# Fitting an antibody to a helix and loop of ZapA

The site on ZapA, a cell division protein from Synergistaceae, poses a problem of mixed chemistry. Nonpolar target residues such as L45, F49 and L61 lie near the charged D41 and R69 and a loop bearing Q51 and N52. An antibody Fv must cover the greasy surface without stranding polar groups. All structures and binding effects here are computed estimates, untested by experiment.

Target sequence: MDEAREIRSLGDGRYTFWIGRGRYTLSTKIDSARFIRIVEDAGALVEAFPQNLGQDERLVLALLALENRVEELNDKIDALTEKFGAGGDGR

Starting Fv: VH: EVQLVESGPGLVKPSETLSLTCTVSRFSTSRQAWTWIRQPPGKGLEWIGGIYGTRNPFYSSWAKSRVTISVDTSKNQFSLKLSSVTAADTAVYYCARRTSSPDPSDPDSYLWGQGTLVTVSS VL: DIQMTQSPSSLSASVGDRVTITCQSIKSDIFYLLGWYQQKPGKAPKLLIYEANNLASGVPSRFSGSGSGTDFTLTISSLQPEDFATYYCAGLDIIRLTATFGQGTKVEIK

Computed backbone of the complex, before any changes:
């Protein structure tokens, strides 16, 4: 695994990391393990898109893929709510 | 050099759960996705699903209701569980590393395991 | 999921022939070609072309890929004895991150 672009902690909640071809630095109060997971998962998603696309294009596609995943989760929640809501009140 | 090895029972009874594990010699969730593909005897390749990170599985439409793909980073493994199997699920199962951006100098960018046959039979 | 149609399903050709295999996405809103794979009996598939037109490492230059949108082509400019195999295309549904293989094209010696 190439570790040259891994997320790095700069202390005091600051991080530098890469998403696709972009390098970013930001501060956060999010728990460090959680934040690192968010960054690594986001980076892995962007890398799932073809490299012959520009950085902007890959980020937009990643956003659309994430929004679809949220839609799928909401569909699952809606189905569970209908099932247990109907069963729970006896209707 | 990265190696992927499928393991699990070669015979599964109908209605039970097929369970396979892929062990990876250099496992990492960074910048990679891990996938399962199958091939029924004498037939074509069928993509099942994959996972990026440790918590983000993605599945073909036929697989969503029956398949769970998961990761155990402590063992360098990712797994496939396919529920309620029938004879139609008899196939060679492959695990593979998937990247959309292969490095031309890295022959491991598109590495597949050698495959394992799983037979569903009474 | 996207649907991929390969043509032809099989073909017979002689050493030295130019071979063309096509792959078409059917009923897909957004699609990218992940690549072309070669599979010989009893072996795992091997990547030949990634994306539409990039040769994978170690693949001979007689293999080439072309196409865009929903229509893609794999060409073998001068068929060699080691090229008799089954070939698959693989496409990506960008929104769902799901892949689909074409049904395969068997290339046989005549």
């Amino acid at each position: 695994m190439d570790e040259a672009r891994e997320i790095r902690s700069l202390g005091d909640g600051r991080y530098t990391f890469w998403i696709g071809r972009g390098r970013y630095t930001l501060s956060t109060k999010i728990d460090s393990a959680r934040f690192i997971r968010i960054v690594e998962d986001a980076g892995a998603l962007v890398e799932a898109f073809p490299q012959n696309l520009g950085q902007d294009e890959r980020l937009v596609l990643a956003l659309l893929a994430l929004e679809n995943r949220v839609e799928e989760l909401n569909d699952k929640i809606d189905a569970l709510t209908e099932k247990f809501g109907a069963g729970g009140d006896g209707r | 050099e990265v190696q992927l090895v499928e393991s699990g029972p070669g015979l599964v009874k109908p209605s039970e759960t097929l369970s396979l594990t892929c062990t990876v010699s250099r496992f990492s969730t960074s910048r990679q996705a891990w996938t399962w593909i199958r091939q029924p005897p004498g037939k074509g390749l069928e993509w099942i699903g994959g996972i990026y990170g440790t918590r983000n599985p993605f599945y073909s439409s036929w697989a969503k209701s029956r398949v769970t793909i998961s990761v155990d980073t402590s063992k360098n493994q990712f797994s496939l569980k396919l529920s309620s199997v029938t004879a139609a699920d008899t196939a060679v199962y492959y695990c593979a590393r998937r990247t959309s951006s292969p490095d031309p100098s890295d022959p491991d960018s598109y590495l597949w395991g050698q495959g394992t046959l799983v037979t569903v039979s009474s | 999921d996207i649907q991929m149609t390969q043509s032809p399903s099989s073909l017979s050709a002689s050493v030295g022939d130019r071979v063309t295999i096509t792959c078409q996405s059917i009923k897909s809103d957004i699609f990218y070609l992940l690549g072309w794979y070669q599979q010989k009996p009893g072996k795992a598939p091997k990547l030949l072309i990634y994306e539409a037109n990039n040769l994978a490492s170690g693949v001979p230059s007689r293999f080439s890929g072309s196409g865009s949108g929903t229509d893609f082509t794999l060409t073998i400019s001068s068929l060699q004895p080691e090229d008799f195999a089954t070939y698959y295309c693989a496409g990506l549904d960008i929104i769902r991150l799901t892949a689909t293989f074409g049904q395969g094209t068997k290339v046989e010696i005549k």

Numbering runs sequentially along each chain. Each candidate is compared with the baseline, the best design so far.

## The heavy-chain loops along the helix

Would heavy-chain S100P be a gain or a loss for binding?

Prediction: A gain. In CDR-H3, S100 hydrogen-bonds to the backbone of target A48 and F49 and rests against F49. Proline keeps no steady contact, but heavy-chain T99 takes over the A48 bond and F49 packing, while heavy-chain A33 meets A48. Proline may stiffen the loop in a useful shape, outweighing some lost light-chain contacts. The edit is kept.

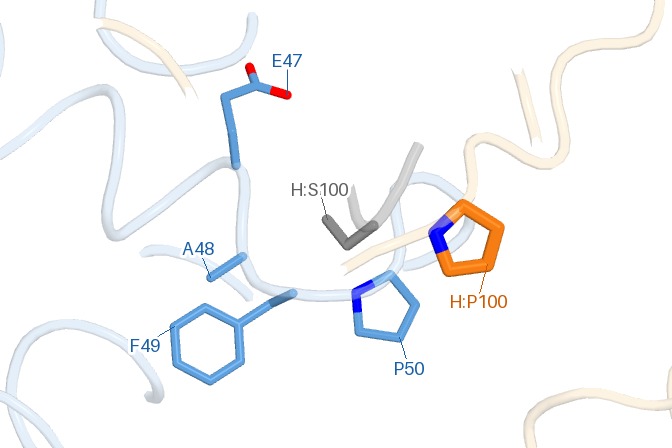
Heavy-chain S100P near target A48 and F49, with the old side chain gray, the new one orange and target residues blue. Dashes in these pictures mark polar contacts in a single prediction; only those that persist from model to model count as bonds in the text.

Is binding worse or better with heavy-chain Y52E and T99I?

Prediction: Much worse. In CDR-H2, Y52 lies against target D41, A44, L45 and R69 and hydrogen-bonds to R69. Glutamate forms a salt bridge with R69 but loses D41, whose charge may repel it. Isoleucine gives up T99's hold on target A48 and F49. Either edit could be responsible.

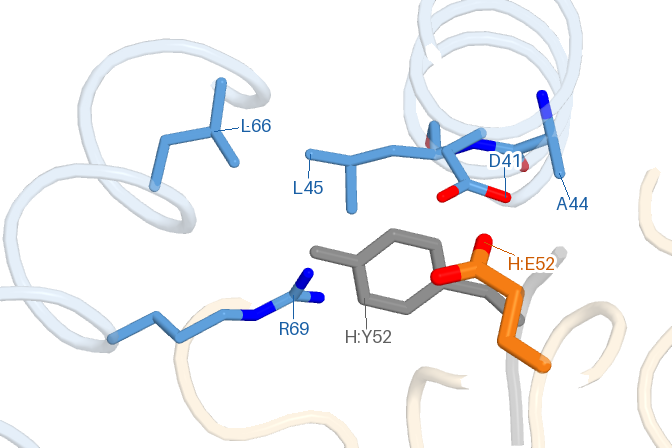
Heavy-chain Y52E among target D41, A44, L45 and R69.

How does heavy-chain G53Y compare with the baseline?

Prediction: It falls far short. This CDR-H2 glycine only grazes target D41 and A44, and with tyrosine the complex cannot be modelled confidently. There may be no room for a ring, or the loop may need glycine's flexibility.

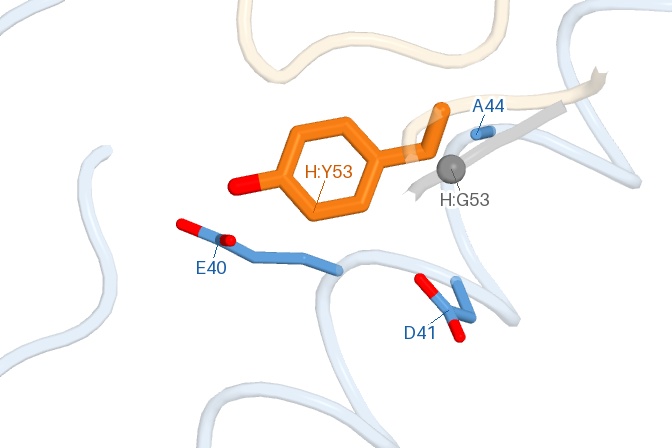
Heavy-chain G53Y laid onto the baseline pose, near target E40, D41 and A44.

How does a candidate with heavy-chain S30R and R55Y bind?

Prediction: Far more weakly than the baseline. S30 in CDR-H1 hydrogen-bonds to target E40, while R55 in CDR-H2 touches the like-charged target R37. The edits could in principle add a salt bridge and relieve repulsion, but no reliable pose emerges to show what either does.

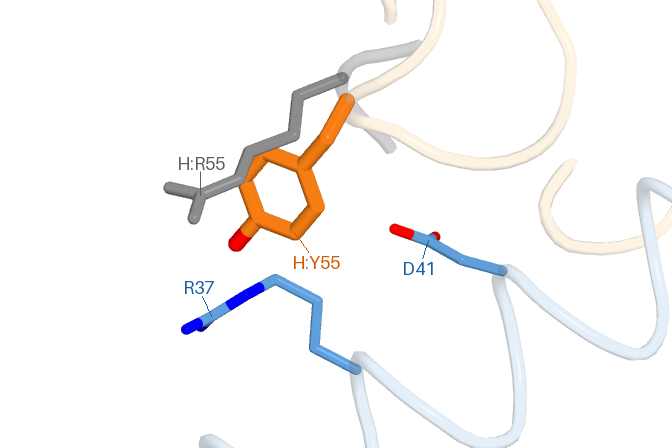
Heavy-chain R55Y laid onto the baseline pose, near target R37 and D41.

Would heavy-chain R31S with N56Y be a gain or a loss?

Prediction: A large loss. R31 in CDR-H1 bonds to the target R5 backbone, touches E6 and pairs with E40. N56 in CDR-H2 hydrogen-bonds to target D41. The candidate's placement is uncertain, plausibly because two polar anchors change at once.

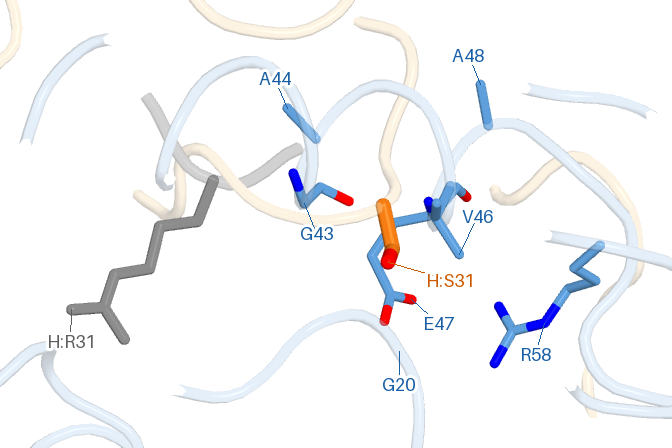
Heavy-chain R31S laid onto the baseline pose, near target G43, A44 and E47.

## Where both chains meet the target

Is binding worse or better with light-chain R96N?

Prediction: Worse. This CDR-L3 arginine merely brushes target N68 and E72. Asparagine gains a hydrogen bond to N68, but heavy-chain A33 and T99 lose their contacts around target A48 and F49. That cost, perhaps with a lost attraction to E72, seems to outweigh the new bond.

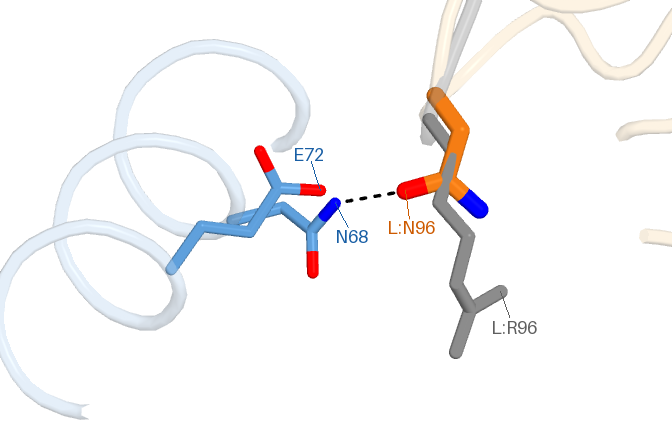
Light-chain R96N beside target N68 and E72.

How does heavy-chain P102Y with light-chain E51S compare with the baseline?

Prediction: It outperforms the baseline. P102 in CDR-H3 touches target Q51 and N52, whereas tyrosine touches only Q51. In CDR-L2, serine keeps glutamate's hydrogen bond to N52 but loses its contact with target P50. The contacts do not explain the gain, and this candidate cannot separate the edits. Both carry forward.

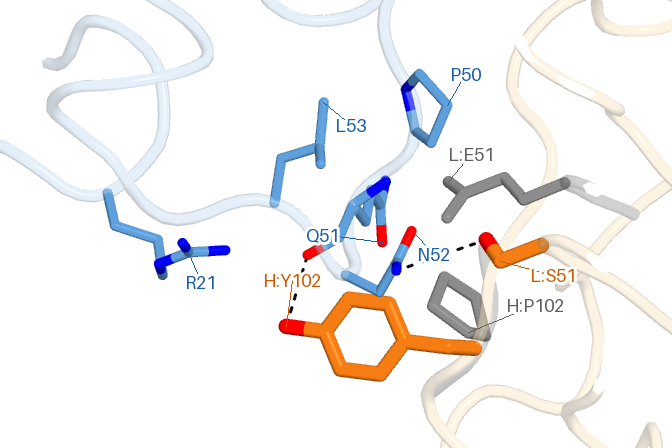
Heavy-chain P102Y and light-chain E51S around target P50, Q51 and N52.

How does a candidate with heavy-chain Y52W and light-chain L97V bind?

Prediction: Far more weakly. Y52 spans target D41, A44, L45 and R69, and L97 in CDR-L3 covers L45, F49 and A65. Neither replacement makes steady contact, and the antibody shifts. Tryptophan may be too bulky, valine too short, or both.

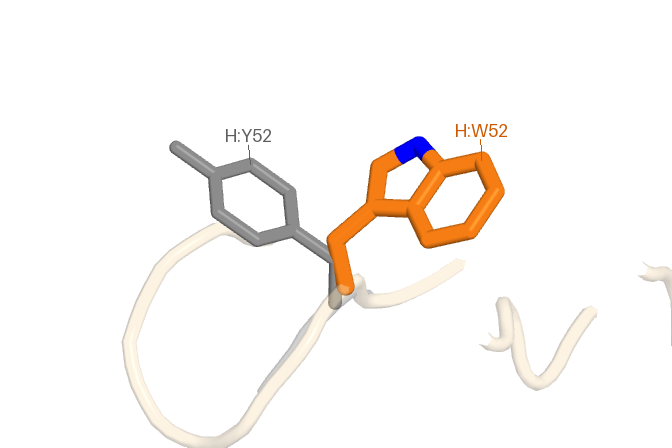
Heavy-chain Y52W, with the old binder laid onto the new pose and no target residue close enough to draw.

## CDR-H2 beside target D41 and R69

Would heavy-chain N56L be a gain or a loss?

Prediction: A loss. Leucine trades the hydrogen bond to target D41 for packing against L66, and heavy-chain Y52 loses target R69. The added nonpolar contact apparently cannot repay the disrupted polar network.

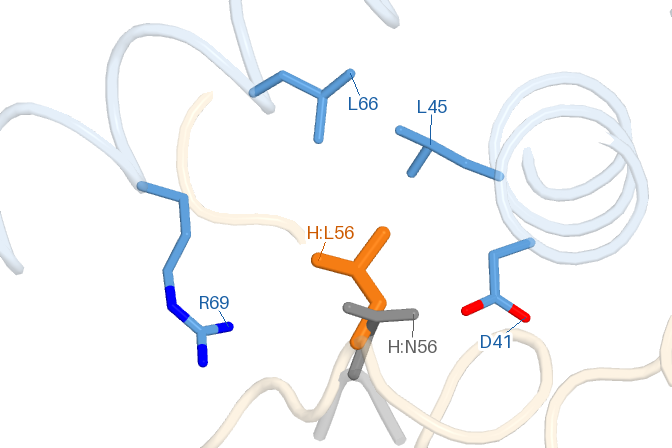
Heavy-chain N56L near target D41, L66 and R69.

Is binding worse or better with heavy-chain P57K?

Prediction: Worse. The backbone bond to target R69 survives, but heavy-chain Y52 loses its hydrogen bond to R69 and T54 loses one to target D41. Lysine may loosen a loop that proline braces, and it brings positive charge near an arginine.

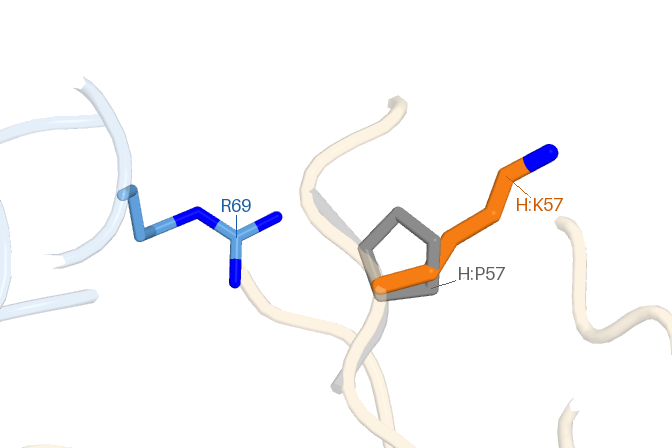
Heavy-chain P57K beside target R69.

How does heavy-chain Y52F with Y102L compare with the baseline?

Prediction: It falls far short. Lacking the hydroxyl, F52 still covers target A44 and L45 but loses D41 and R69. L102 loses tyrosine's contact with target Q51, and the pose moves. Every replacement of Y52 so far fares badly, suggesting that both ring and hydroxyl matter, but each comes with a second edit.

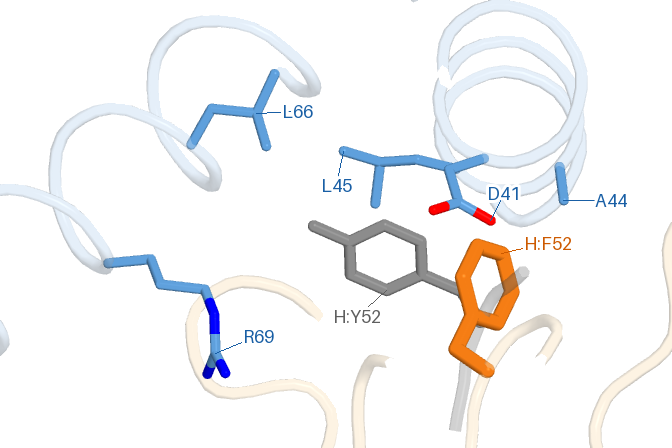
Heavy-chain Y52F among target D41, A44, L45 and R69.

## Around target F49 to N52

How does a candidate with light-chain I94M bind?

Prediction: More tightly than the baseline. In CDR-L3, I94 packs against target F49 and L61. Methionine keeps both and reaches P50, while light-chain Y50 gains contact with target N52. A longer, unbranched side chain probably follows this nonpolar surface more closely. The edit joins the baseline.

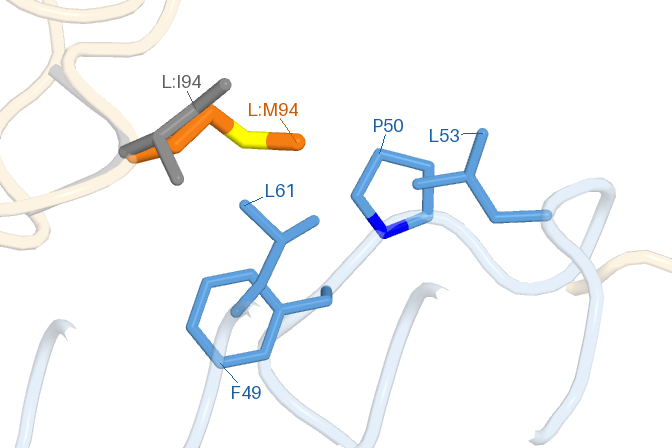
Light-chain I94M among target F49, P50, L53 and L61.

Would light-chain S51E be a gain or a loss?

Prediction: A loss. The restored glutamate touches target N52 without serine's hydrogen bond, and several heavy-chain contacts rearrange. A small, neutral side chain seems to suit this spot, suggesting that E51S contributes to the earlier paired gain.

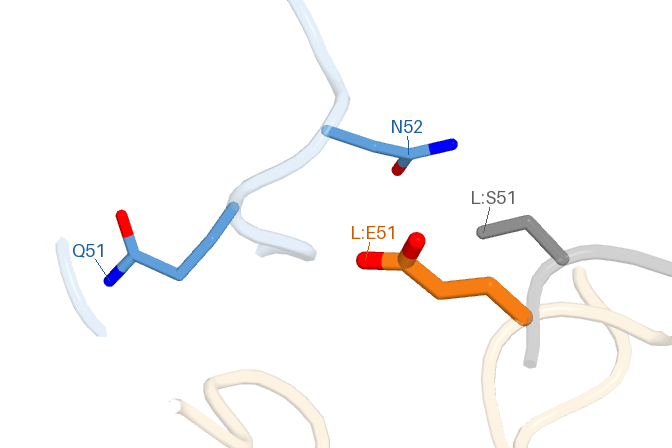
Light-chain S51E beside target Q51 and N52.

Is binding worse or better with heavy-chain S101F?

Prediction: Worse. This CDR-H3 serine hardly reaches target Q51, while phenylalanine packs against A48, F49 and P50. However, heavy-chain R98 loses target A48, and Y52 loses its bond to R69. The ring may win its place by displacing more useful contacts.

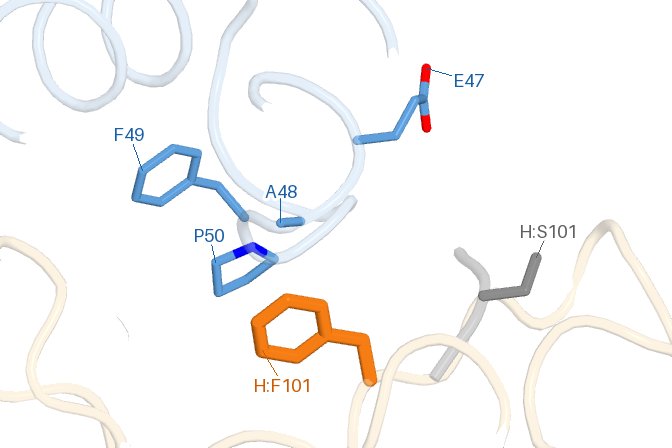
Heavy-chain S101F near target A48, F49 and P50, with the old binder laid onto the new pose.

## CDR-H2 beside target L45 and L66

How does heavy-chain N56L compare with the baseline now that light-chain M94 is present?

Prediction: It falls short. Leucine reaches target L45 and L66, but the bond to D41 disappears, the pose shifts and heavy-chain Y52 again loses R69. In both backgrounds, the position appears to prefer a polar partner for D41.

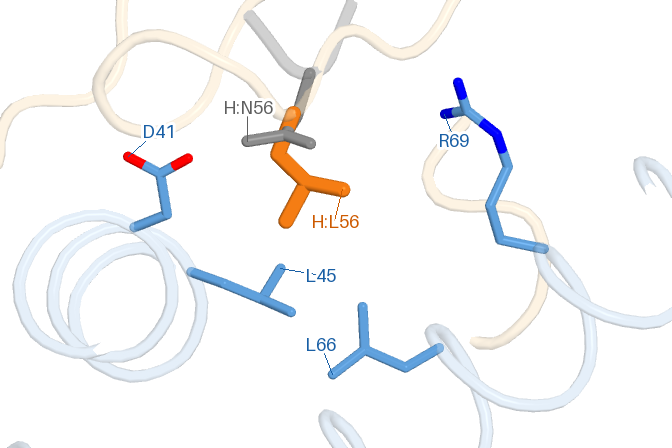
Heavy-chain N56L near target D41, L45, L66 and R69.

## What this target wants

The best design carries heavy-chain S100P and P102Y with light-chain E51S and I94M. It is predicted to bind far better than the start, with moderate confidence in the modelled interface.

Final Fv: VH: EVQLVESGPGLVKPSETLSLTCTVSRFSTSRQAWTWIRQPPGKGLEWIGGIYGTRNPFYSSWAKSRVTISVDTSKNQFSLKLSSVTAADTAVYYCARRTPSYDPSDPDSYLWGQGTLVTVSS VL: DIQMTQSPSSLSASVGDRVTITCQSIKSDIFYLLGWYQQKPGKAPKLLIYSANNLASGVPSRFSGSGSGTDFTLTISSLQPEDFATYYCAGLDMIRLTATFGQGTKVEIK

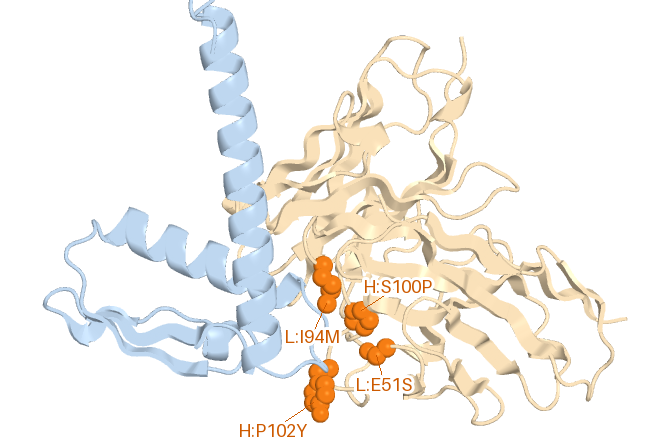
The final complex, with the target pale blue, the binder pale orange and side chains that differ from the start as orange spheres.

The predictions favor nonpolar light-chain residues over the target's greasy patch: flexible M94 on F49, P50 and L61, supported by I95 on L64 and L97 on L45, F49 and A65. At the target's polar loop they favor small light-chain S51 beside N52, and accommodate heavy-chain Y102 against Q51.

In the heavy chain, they favor P100, with R98 and T99 holding target A48 and F49. They also favor an intact CDR-H2 network: Y52 covering target A44 and L45 while bonding to R69, polar N56 bonding to D41, and P57 offering its backbone to R69. R31 reaches the target's N-terminus, though its contribution is not isolated.

The predictions argue against aromatic bulk at heavy-chain 53 or 101, leucine at heavy-chain 56, lysine at heavy-chain 57, glutamate at light-chain 51 and asparagine at light-chain 96. New contacts tend not to pay when they disturb the hold on target D41, A48 or R69.